The target is the redox-sensing transcriptional repressor Rex from Thermoanaerobacter sp.

Target sequence: MSKKTIVSMAVIRRLPRYHRYLEELLKNDVKRISSRELSEKMGVTASQIRQDLNNFGGFGQQGYGYNVEELYNNLTKILGLDKTYNTIIIGAGNLGQAIANYTSFEKSGFNLKGIFDINPRLFGLKIRDVEVMDIETVEDFIARNKIDIGILCIPKDNAQYTADRLVRAGIKAIWNFSPIDLKVPDDVILENVHLSDSLFTVSYRLNEEELFKKLKGETAKIDG

Starting nanobody: EVQLVESGGGVVQPGGSLRLSCAASGFIFSNTLLYWYRQAAGIERELIASILNPTATYYVDSVKGRFTISRDNSENTMYLQMNSLRAEDTGLYYCAKVDLDGDFFGSATLTGDDVWGQGTLVTVSS

Backbone model:
């Protein structure tokens, strides 16, 4: 289970996409954009965009579109990006290192405070000025540094046990890249990222025509 | 055959400098975590520095600011630049490697044994 949301997750998941495109528009000095133009860029209907934004109050007028800067600023506040958060990474493998080196998160207010691993050969290494530490110290570190978000990048066999440790230490949110769906208390925010899910949709789409050709053929074989 | 060969040791006065080299062969050098250890007489080997890439290094407190670890993947060689040397830096210096590639998620287990060089002696004396 995970913390229940007021707005549906489908809406919530579209908001960062809107925010990212609006940021691009601001960089290009675009002042206004219509629902239709945003719809064309984002691949969702103009009706869906209006419905999504209506969850948070109306932001545009019929026929005039949206003020780009105003909408961007409102979405920034809605997404909580006008605040900063303290994060840690669990797992200093290739994925954890990549996340640690991605400075764009820090620019968005997500401050990486530490990286944790079980391998003593990694302890003390600094990845872009952030120290890799022994996982056995993680609970005390969370308490002393008021860590908000744990980023889980470890093998599936250890993931649930580690998540339980973070929760007991007071972490309020887990961003999970480990290949398992975690179980967390109802008051903990959980976002599972399964990279393979996206790849499997690609393989489905590569084979969709052949699949339905076979299903049609099996239906057509029935004589009686 | 996997090999690590240290060189560059010698006798130097306090405050002096030495540059150690660790030449590697028999493995994919760019995909390894590399270490420098030292061993003073009668003491266990101690880790003094390690390097994964130019942005991921470690130094023990006693050498911070005086020693610099680096690697040249085109020459399959790791270096330790030692400045402001002190008598307590005297010892046998070893390079070592361990493979970390293939662990997309955090370290679970390193399946290979450490590979060690034979060491190069550094003596800091007046």
């Amino acid at each position: 289970m995970s913390k229940k949301t007021i707005v549906s997750m489908a809406v919530i998941r579209r908001l960062p996409r809107y925010h990212r495109y609006l940021e691009e528009l601001l960089k290009n000095d675009v002042k206004r954009i219509s629902s239709r133009e945003l719809s064309e860029k984002m691949g969702v209907t103009a009706s869906q965009i209006r419905q999504d934004l209506n969850n948070f109050g109306g932001f545009g007028q019929q026929g005039y579109g949206y003020n780009v800067e105003e909408l961007y600023n409102n979405l920034t506040k809605i997404l909580g990006l006008d605040k900063t958060y303290n994060t840690i990474i669990i797992g200093a493998g290739n994925l954890g290192q990549a996340i640690a080196n991605y400075t764009s998160f820090e620019k968005s207010g997500f401050n990486l405070k530490g990286i944790f691993d079980i391998n003593p050969r990694l302890f003390g290494l600094k990845i872009r000025d952030v120290e890799v530490m022994d996982i056995e110290t993680v609970e005390d570190f969370i308490a002393r540094n008021k860590i908000d978000i744990g980023i889980l990048c470890i093998p599936k066999d250890n993931a649930q046990y580690t998540a339980d440790r973070l929760v007991r230490a007071g972490i309020k949110a887990i961003w999970n890249f480990s290949p398992i769906d975690l179980k967390v208390p109802d008051d903990v925010i959980l976002e599972n990222v399964h990279l393979s899910d996206s790849l499997f949709t690609v393989s489905y789409r590569l084979n969709e025509e052949e699949l339905f050709k076979k299903l049609k053929g099996e239906t057509a074989k029935i004589d009686g | 055959e996997v090999q690590l060969v240290e060189s560059g040791g010698g006798v130097v006065q306090p405050g002096g400098s030495l540059r150690l080299s660790c030449a590697a062969s028999g493995f994919i050098f760019s995909n390894t975590l590399l270490y420098w250890y030292r061993q003073a007489a009668g003491i266990e080997r101690e880790l003094i520095a390690s390097i994964l890439n130019p942005t991921a290094t470690y130094y023990v407190d006693s050498v911070k600011g005086r020693f610099t670890i680096s690697r040249d993947n085109s020459e399959n060689t790791m270096y330790l630049q030692m400045n402001s040397l002190r008598a307590e830096d005297t010892g046998l210096y070893y390079c070592a490697k361990v493979d970390l590639d293939g662990d997309f998620f955090g370290s679970a287990t390193l399946t290979g044994d450490d590979v060690w060089g034979q060491g190069t002696l550094v003596t800091v004396s007046s």

All structures and binding effects described here are computed predictions rather than measurements.

## Variant 1

L52H/A56G/D101N/G102F (numbered sequentially along the nanobody) is predicted to be probably damaging, so the start remains the running best. CDR2 becomes more polar and flexible, while CDR3 loses a charge and gains an aromatic ring. Neither design docks convincingly, so contacts cannot explain the difference.

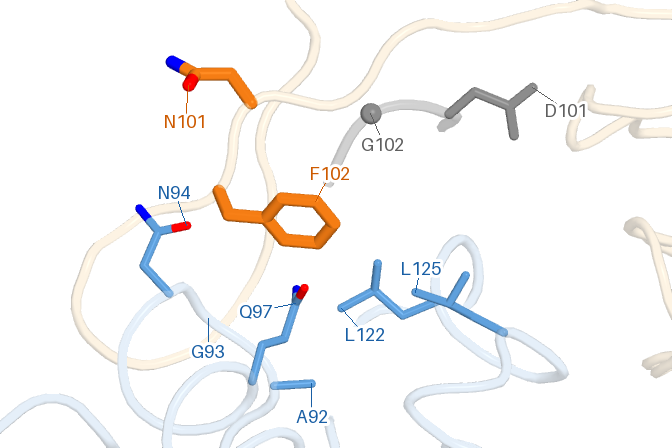
G102F and D101N near Rex N94, Q97, L122 and L125, with the old binder overlaid on the new pose, old side chains gray, new ones orange and target residues blue. In every panel, a dashed line is a polar contact in that particular model; the text follows the consensus of the predictions, so the two can differ.

## Variant 2

With D103E, the modelled interaction is essentially unchanged, and the start is kept. This CDR3 side chain grows by one methylene and retains its charge; the binding geometry stays unresolved.

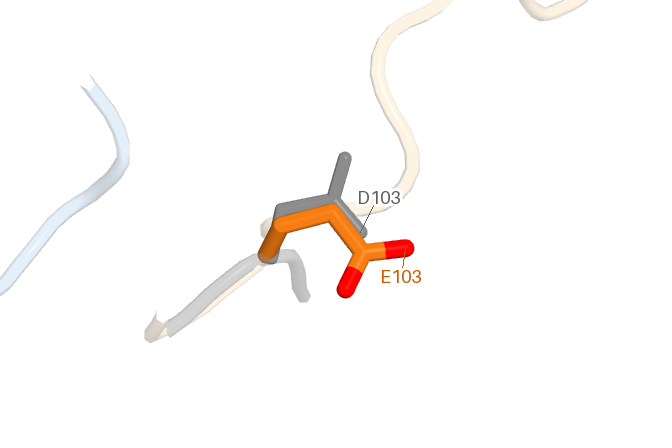
D103E, with no Rex residue close enough to draw.

## Variant 3

L52H/P54A/A56G/D103E is computed to be probably unfavorable against the start. Removing a proline and adding a glycine could loosen CDR2, but without a reliable complex that is conjecture.

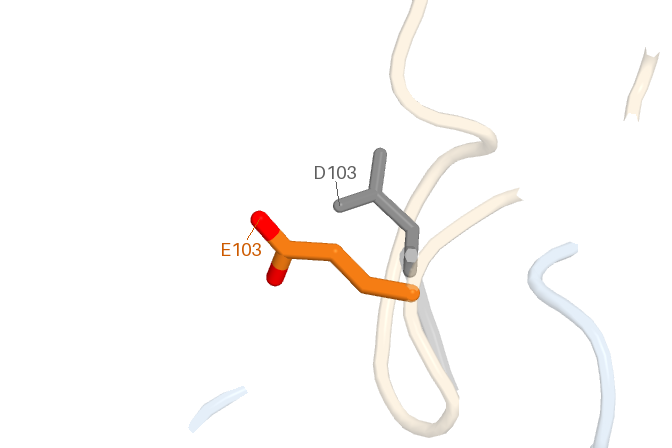
The D103E site, with no target residue within drawing range.

## Variant 4

The modelled interaction gets weaker with L33Y/A56E/T57Q/S107F, which is dropped. All three CDRs gain bulk, but the docking is too uncertain to identify a clash.

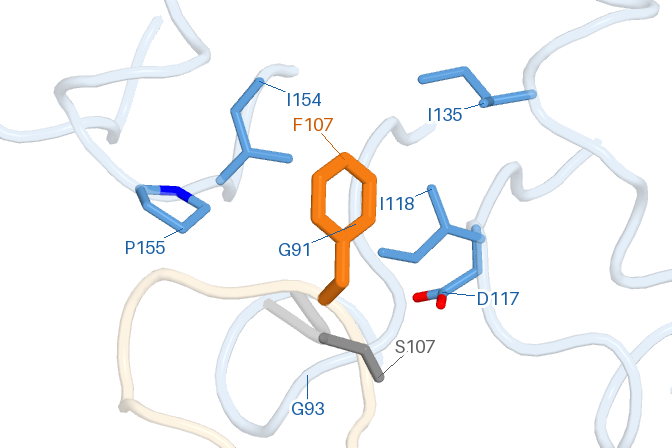
S107F among Rex G91, G93, D117, I154 and P155.

## Variant 5

D103Q is predicted to be tolerated, without displacing the start. Neutralizing this side chain does as little as lengthening it, and the binder still lacks a dependable placement.

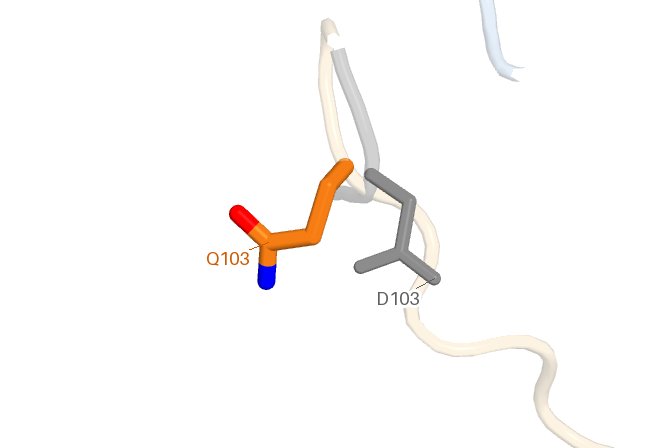
D103Q, with no Rex residue near enough to show.

## Variant 6

L52T/D103E/F104L/F105Y is computed to be unfavorable and is discarded. Position 52 shrinks, while CDR3 loses one ring and gains a hydroxyl on the next. No trustworthy contacts reveal which change matters.

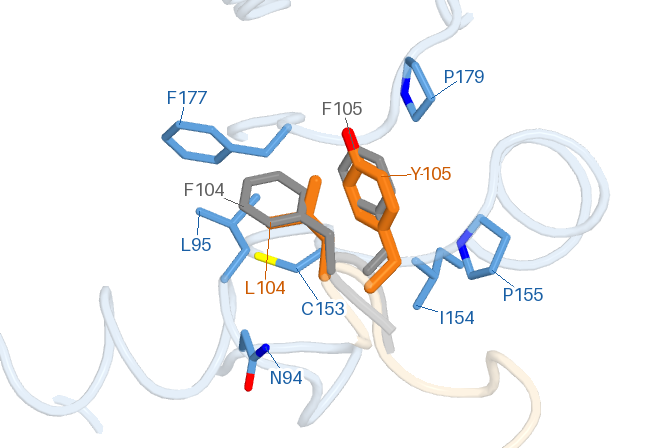
F105Y and F104L beside Rex L95, C153, I154, P155 and P179.

## Variant 7

T55E is predicted to be damaging relative to the start. A short, neutral CDR2 side chain becomes long and acidic, but the unsettled complex leaves the cause open.

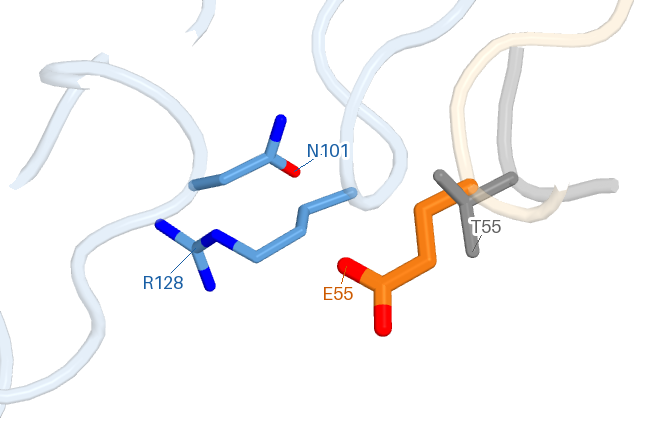
T55E with Rex N101 and R128.

## Variant 8

T55Q/A56Y/F105V/G106L makes the modelled interaction weaker, and the start stays. CDR2 gains bulk, while CDR3 gives up an aromatic ring and a flexible glycine. Again, there is no credible docking to interpret.

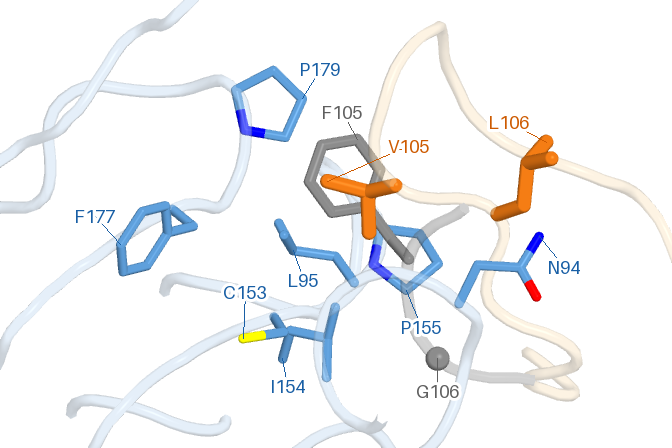
F105V and G106L near Rex N94, L95, C153 and P155.

## Variant 9

D114E is computed to be unfavorable and is not kept. Charge is preserved, so side-chain length may matter near the end of CDR3, although neither model offers reliable contacts.

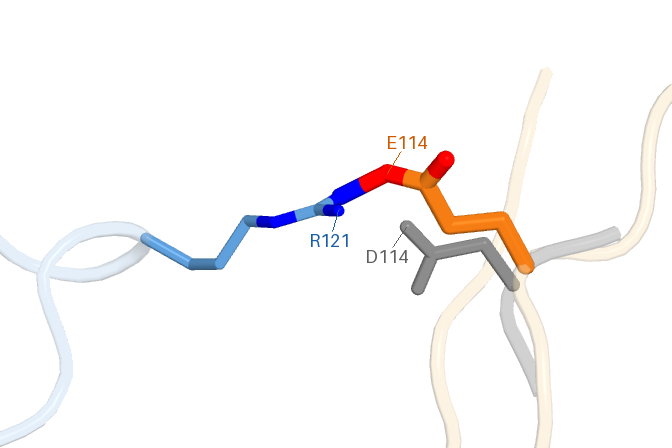
D114E with Rex R121.

## Variant 10

L52H/A56G/G102F/L110P is predicted to be advantageous and becomes the running best. The nanobody now takes a defined position. Its F102 rests against Rex Q97, L122 and L125 and hydrogen-bonds through its backbone to Rex N94, while binder H52 also meets Rex L125. Binder G56 only grazes Rex G124, K126 and E131, and binder P110 just reaches Rex R121.

A phenyl ring can cover exposed leucines as glycine cannot, which plausibly helps. Yet variant 1 also contains L52H/A56G/G102F, so the ring does not guarantee a gain. Adding L110P, retaining D101, or both must matter, perhaps by shaping CDR3.

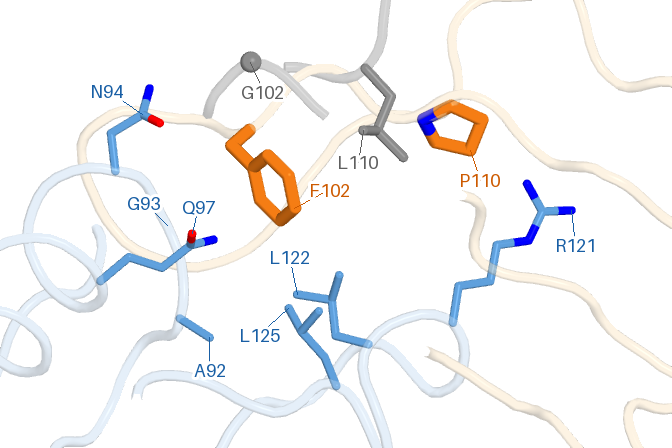
G102F and L110P with Rex N94, Q97, R121, L122 and L125, the old binder overlaid on the new pose.

## Variant 11

T55G/F105Y is predicted to be tolerated, leaving the running best unchanged. Binder position 55 loses its hydrogen bond to Rex K126 and merely brushes E131. Tyrosine at 105 keeps the phenylalanine's contacts with Rex L95, C153, I154, P155 and P179, losing S178, so this largely nonpolar surface appears to accept either ring.

Binder H52 and F104 gain hydrogen bonds to the Rex backbone, while binder G106 loses one and F104 leaves Rex L195. These changes may roughly cancel.

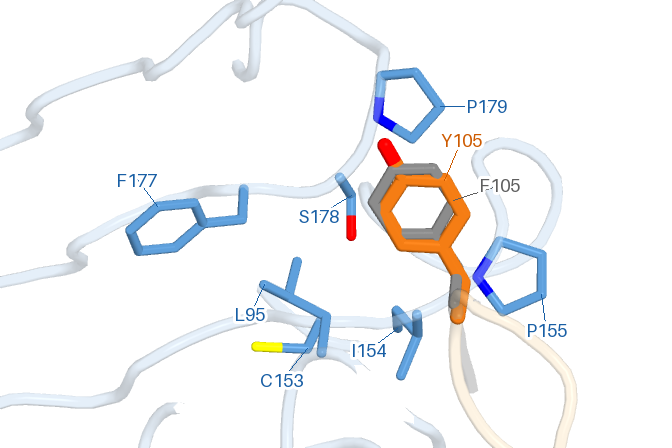
F105Y among Rex L95, C153, I154, P155, S178 and P179.

## Variant 12

With F29S, the modelled interaction gets stronger, and the mutation is carried forward. Neither residue at this CDR1 position contacts Rex consistently, so the effect is probably indirect, perhaps through a shift in the loops.

Binder L33 now lies against Rex R121, and binder H52 hydrogen-bonds to that arginine's backbone and meets Rex L122. Meanwhile, binder Y35 loses its hold on R121, and binder T55 its bond to Rex K126.

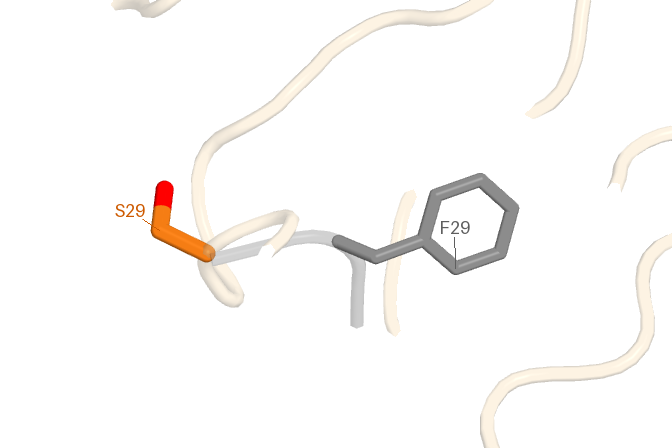
F29S, with the old binder overlaid on the new pose and no Rex residue close enough to draw.

## Variant 13

P54A is predicted to be severely damaging and is rejected. Binder P54 has no steady partner on Rex, yet the variant no longer docks reliably. Direct contacts do not explain this. Proline restricts backbone rotation, so it may hold CDR2 in a shape that presents H52.

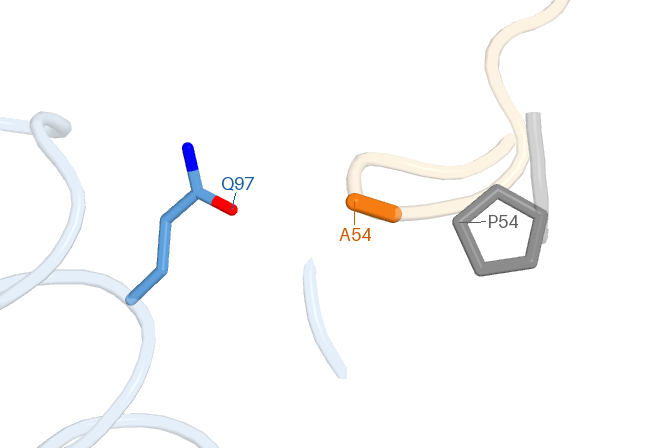
P54A near Rex Q97, with the old binder overlaid on the new pose.

## Variant 14

T55Y/G106Y is computed to be strongly unfavorable, and the running best stands. Beforehand, binder T55 only skims Rex L125 and K126, whereas binder G106 makes backbone-to-backbone hydrogen bonds with Rex A92, G93 and C153. Afterward, no convincing placement remains. Such a close backbone approach probably leaves no room for tyrosine, although G106Y is not tested alone.

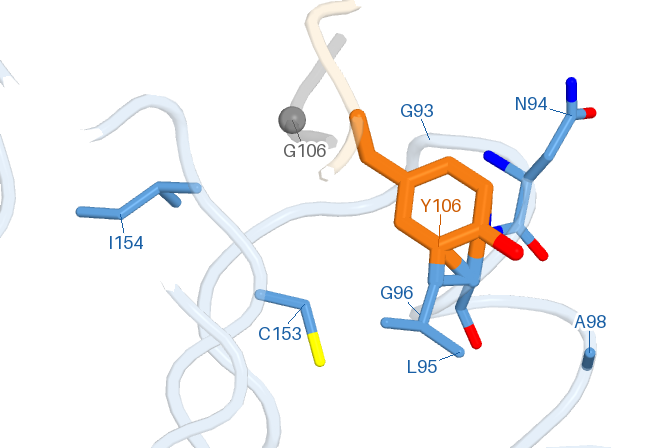
G106Y among Rex G93, N94, L95, G96 and C153.

## Variant 15

The modelled interaction gets much weaker with H52S/T55G, which is discarded. Binder H52 hydrogen-bonds to the backbone of Rex R121 and F123 while leaning on L122 and L125; the variant has no dependable docking. Since T55G is tolerated alongside F105Y in variant 11, H52S is the likelier cause. Serine can form hydrogen bonds but lacks histidine's reach and flat packing surface.

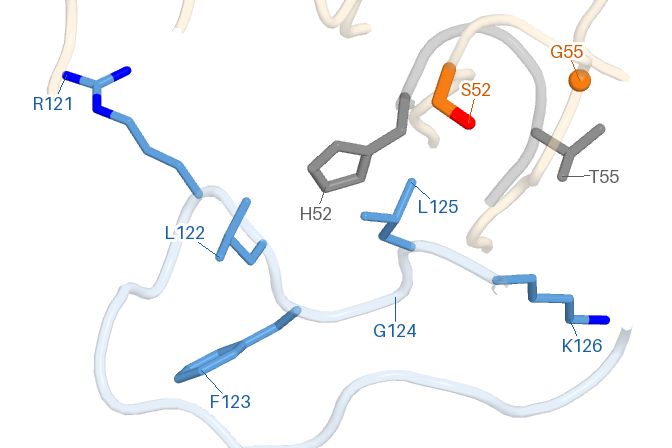
H52S and T55G beside Rex R121 through K126.

## Variant 16

V98Y/F104T is predicted to be highly damaging and is dropped. In the running best, binder V98 lightly contacts Rex R121, while binder F104 nestles against Rex L95 and L195 and bonds backbone to backbone with L95. The variant loses its defined placement. Threonine may cover those leucines poorly, or tyrosine may crowd the arginine; the pair cannot separate these explanations.

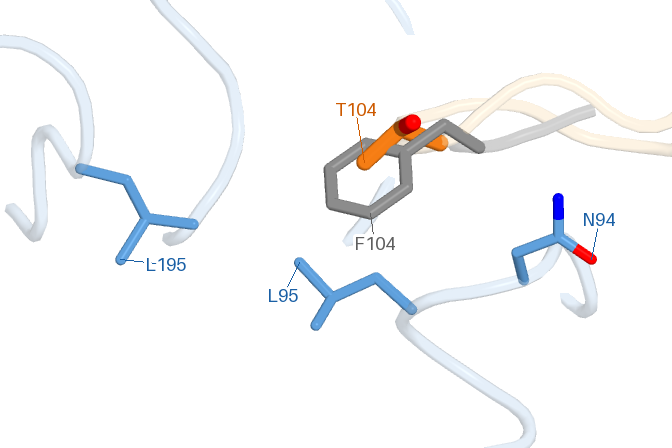
F104T with Rex N94, L95 and L195.

## Variant 17

L33A/D103E is computed to be slightly favorable and becomes the running best. Binder position 33 gives up its contact with Rex R121. In exchange, binder Y35 regains its packing against that arginine and its bond to the arginine's backbone, and framework Y37 adds a hydrogen bond to the same residue. Binder position 103 keeps its backbone bond to Rex N94.

The smaller alanine may let R121 settle against the tyrosines. D103E alone is neutral in variant 2, which points toward L33A, though in a different background.

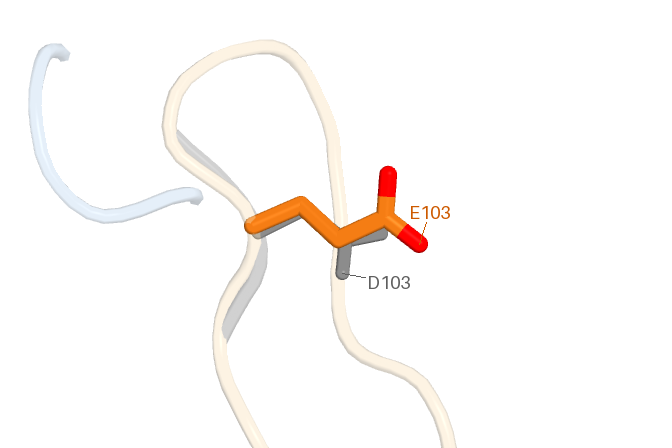
D103E, with no target residue near enough to appear.

## Variant 18

E103G leaves the modelled interaction about the same, so E103 is retained. The backbone bond to Rex N94 survives removal of the side chain, suggesting that this position works mainly through its main chain. Elsewhere, binder F104 and S107 gain backbone hydrogen bonds, binder Y37 and G106 lose bonds to Rex R121 and A92 respectively, and binder F105 leaves Rex S178.

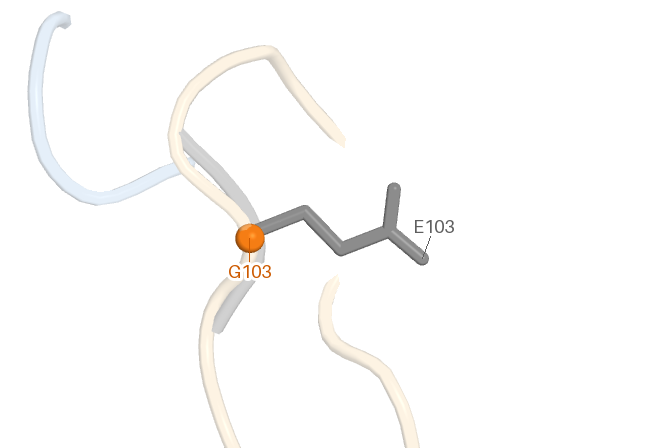
E103G, with no Rex residue within drawing range.

## The resulting design

Variant 17 is the best overall, carrying F29S/L33A/L52H/A56G/G102F/D103E/L110P. Its predicted binding is far better than the start's, with moderate confidence in the interface.

Final nanobody: EVQLVESGGGVVQPGGSLRLSCAASGFISSNTALYWYRQAAGIERELIASIHNPTGTYYVDSVKGRFTISRDNSENTMYLQMNSLRAEDTGLYYCAKVDLDFEFFGSATPTGDDVWGQGTLVTVSS

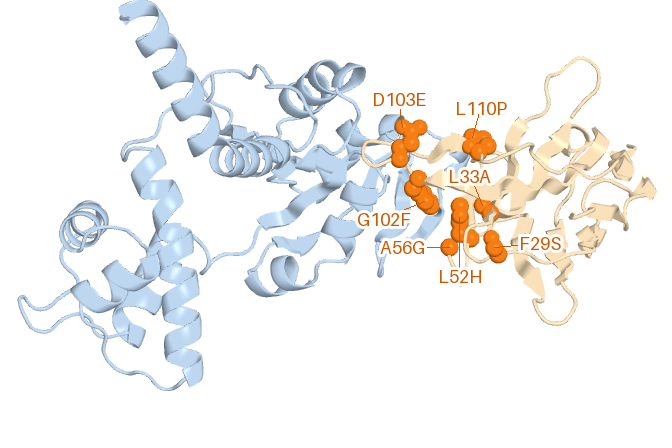
The final complex, with Rex pale blue, the nanobody pale orange and side chains that differ from the start as orange spheres.

## What Rex wants from a binder

The predictions favor an aromatic CDR3 covering nonpolar target surface: F102 on Rex L122 and L125, F104 on Rex L95 and L195, and F105 against Rex L95, C153 to P155, and P179. They also favor close backbone pairing, with binder G106 against Rex A92, G93 and C153. Binder position 103 accepts varied side chains, while the small S107 hydrogen-bonds to Rex D117 and N119.

Around Rex R121, the favored binder offers tyrosines at 35 and 37, a compact V98 and a salt bridge from D114. Along Rex L122 to L125, it supplies H52 for both packing and hydrogen bonding, with Y58 against Rex F123.

The models also prefer binder S29 and P54, despite their lack of steady contacts. They argue against removing that proline and, on evidence from paired mutations, against adding bulk at binder positions 98 or 106 or replacing the rings at 52 and 104 with small polar side chains.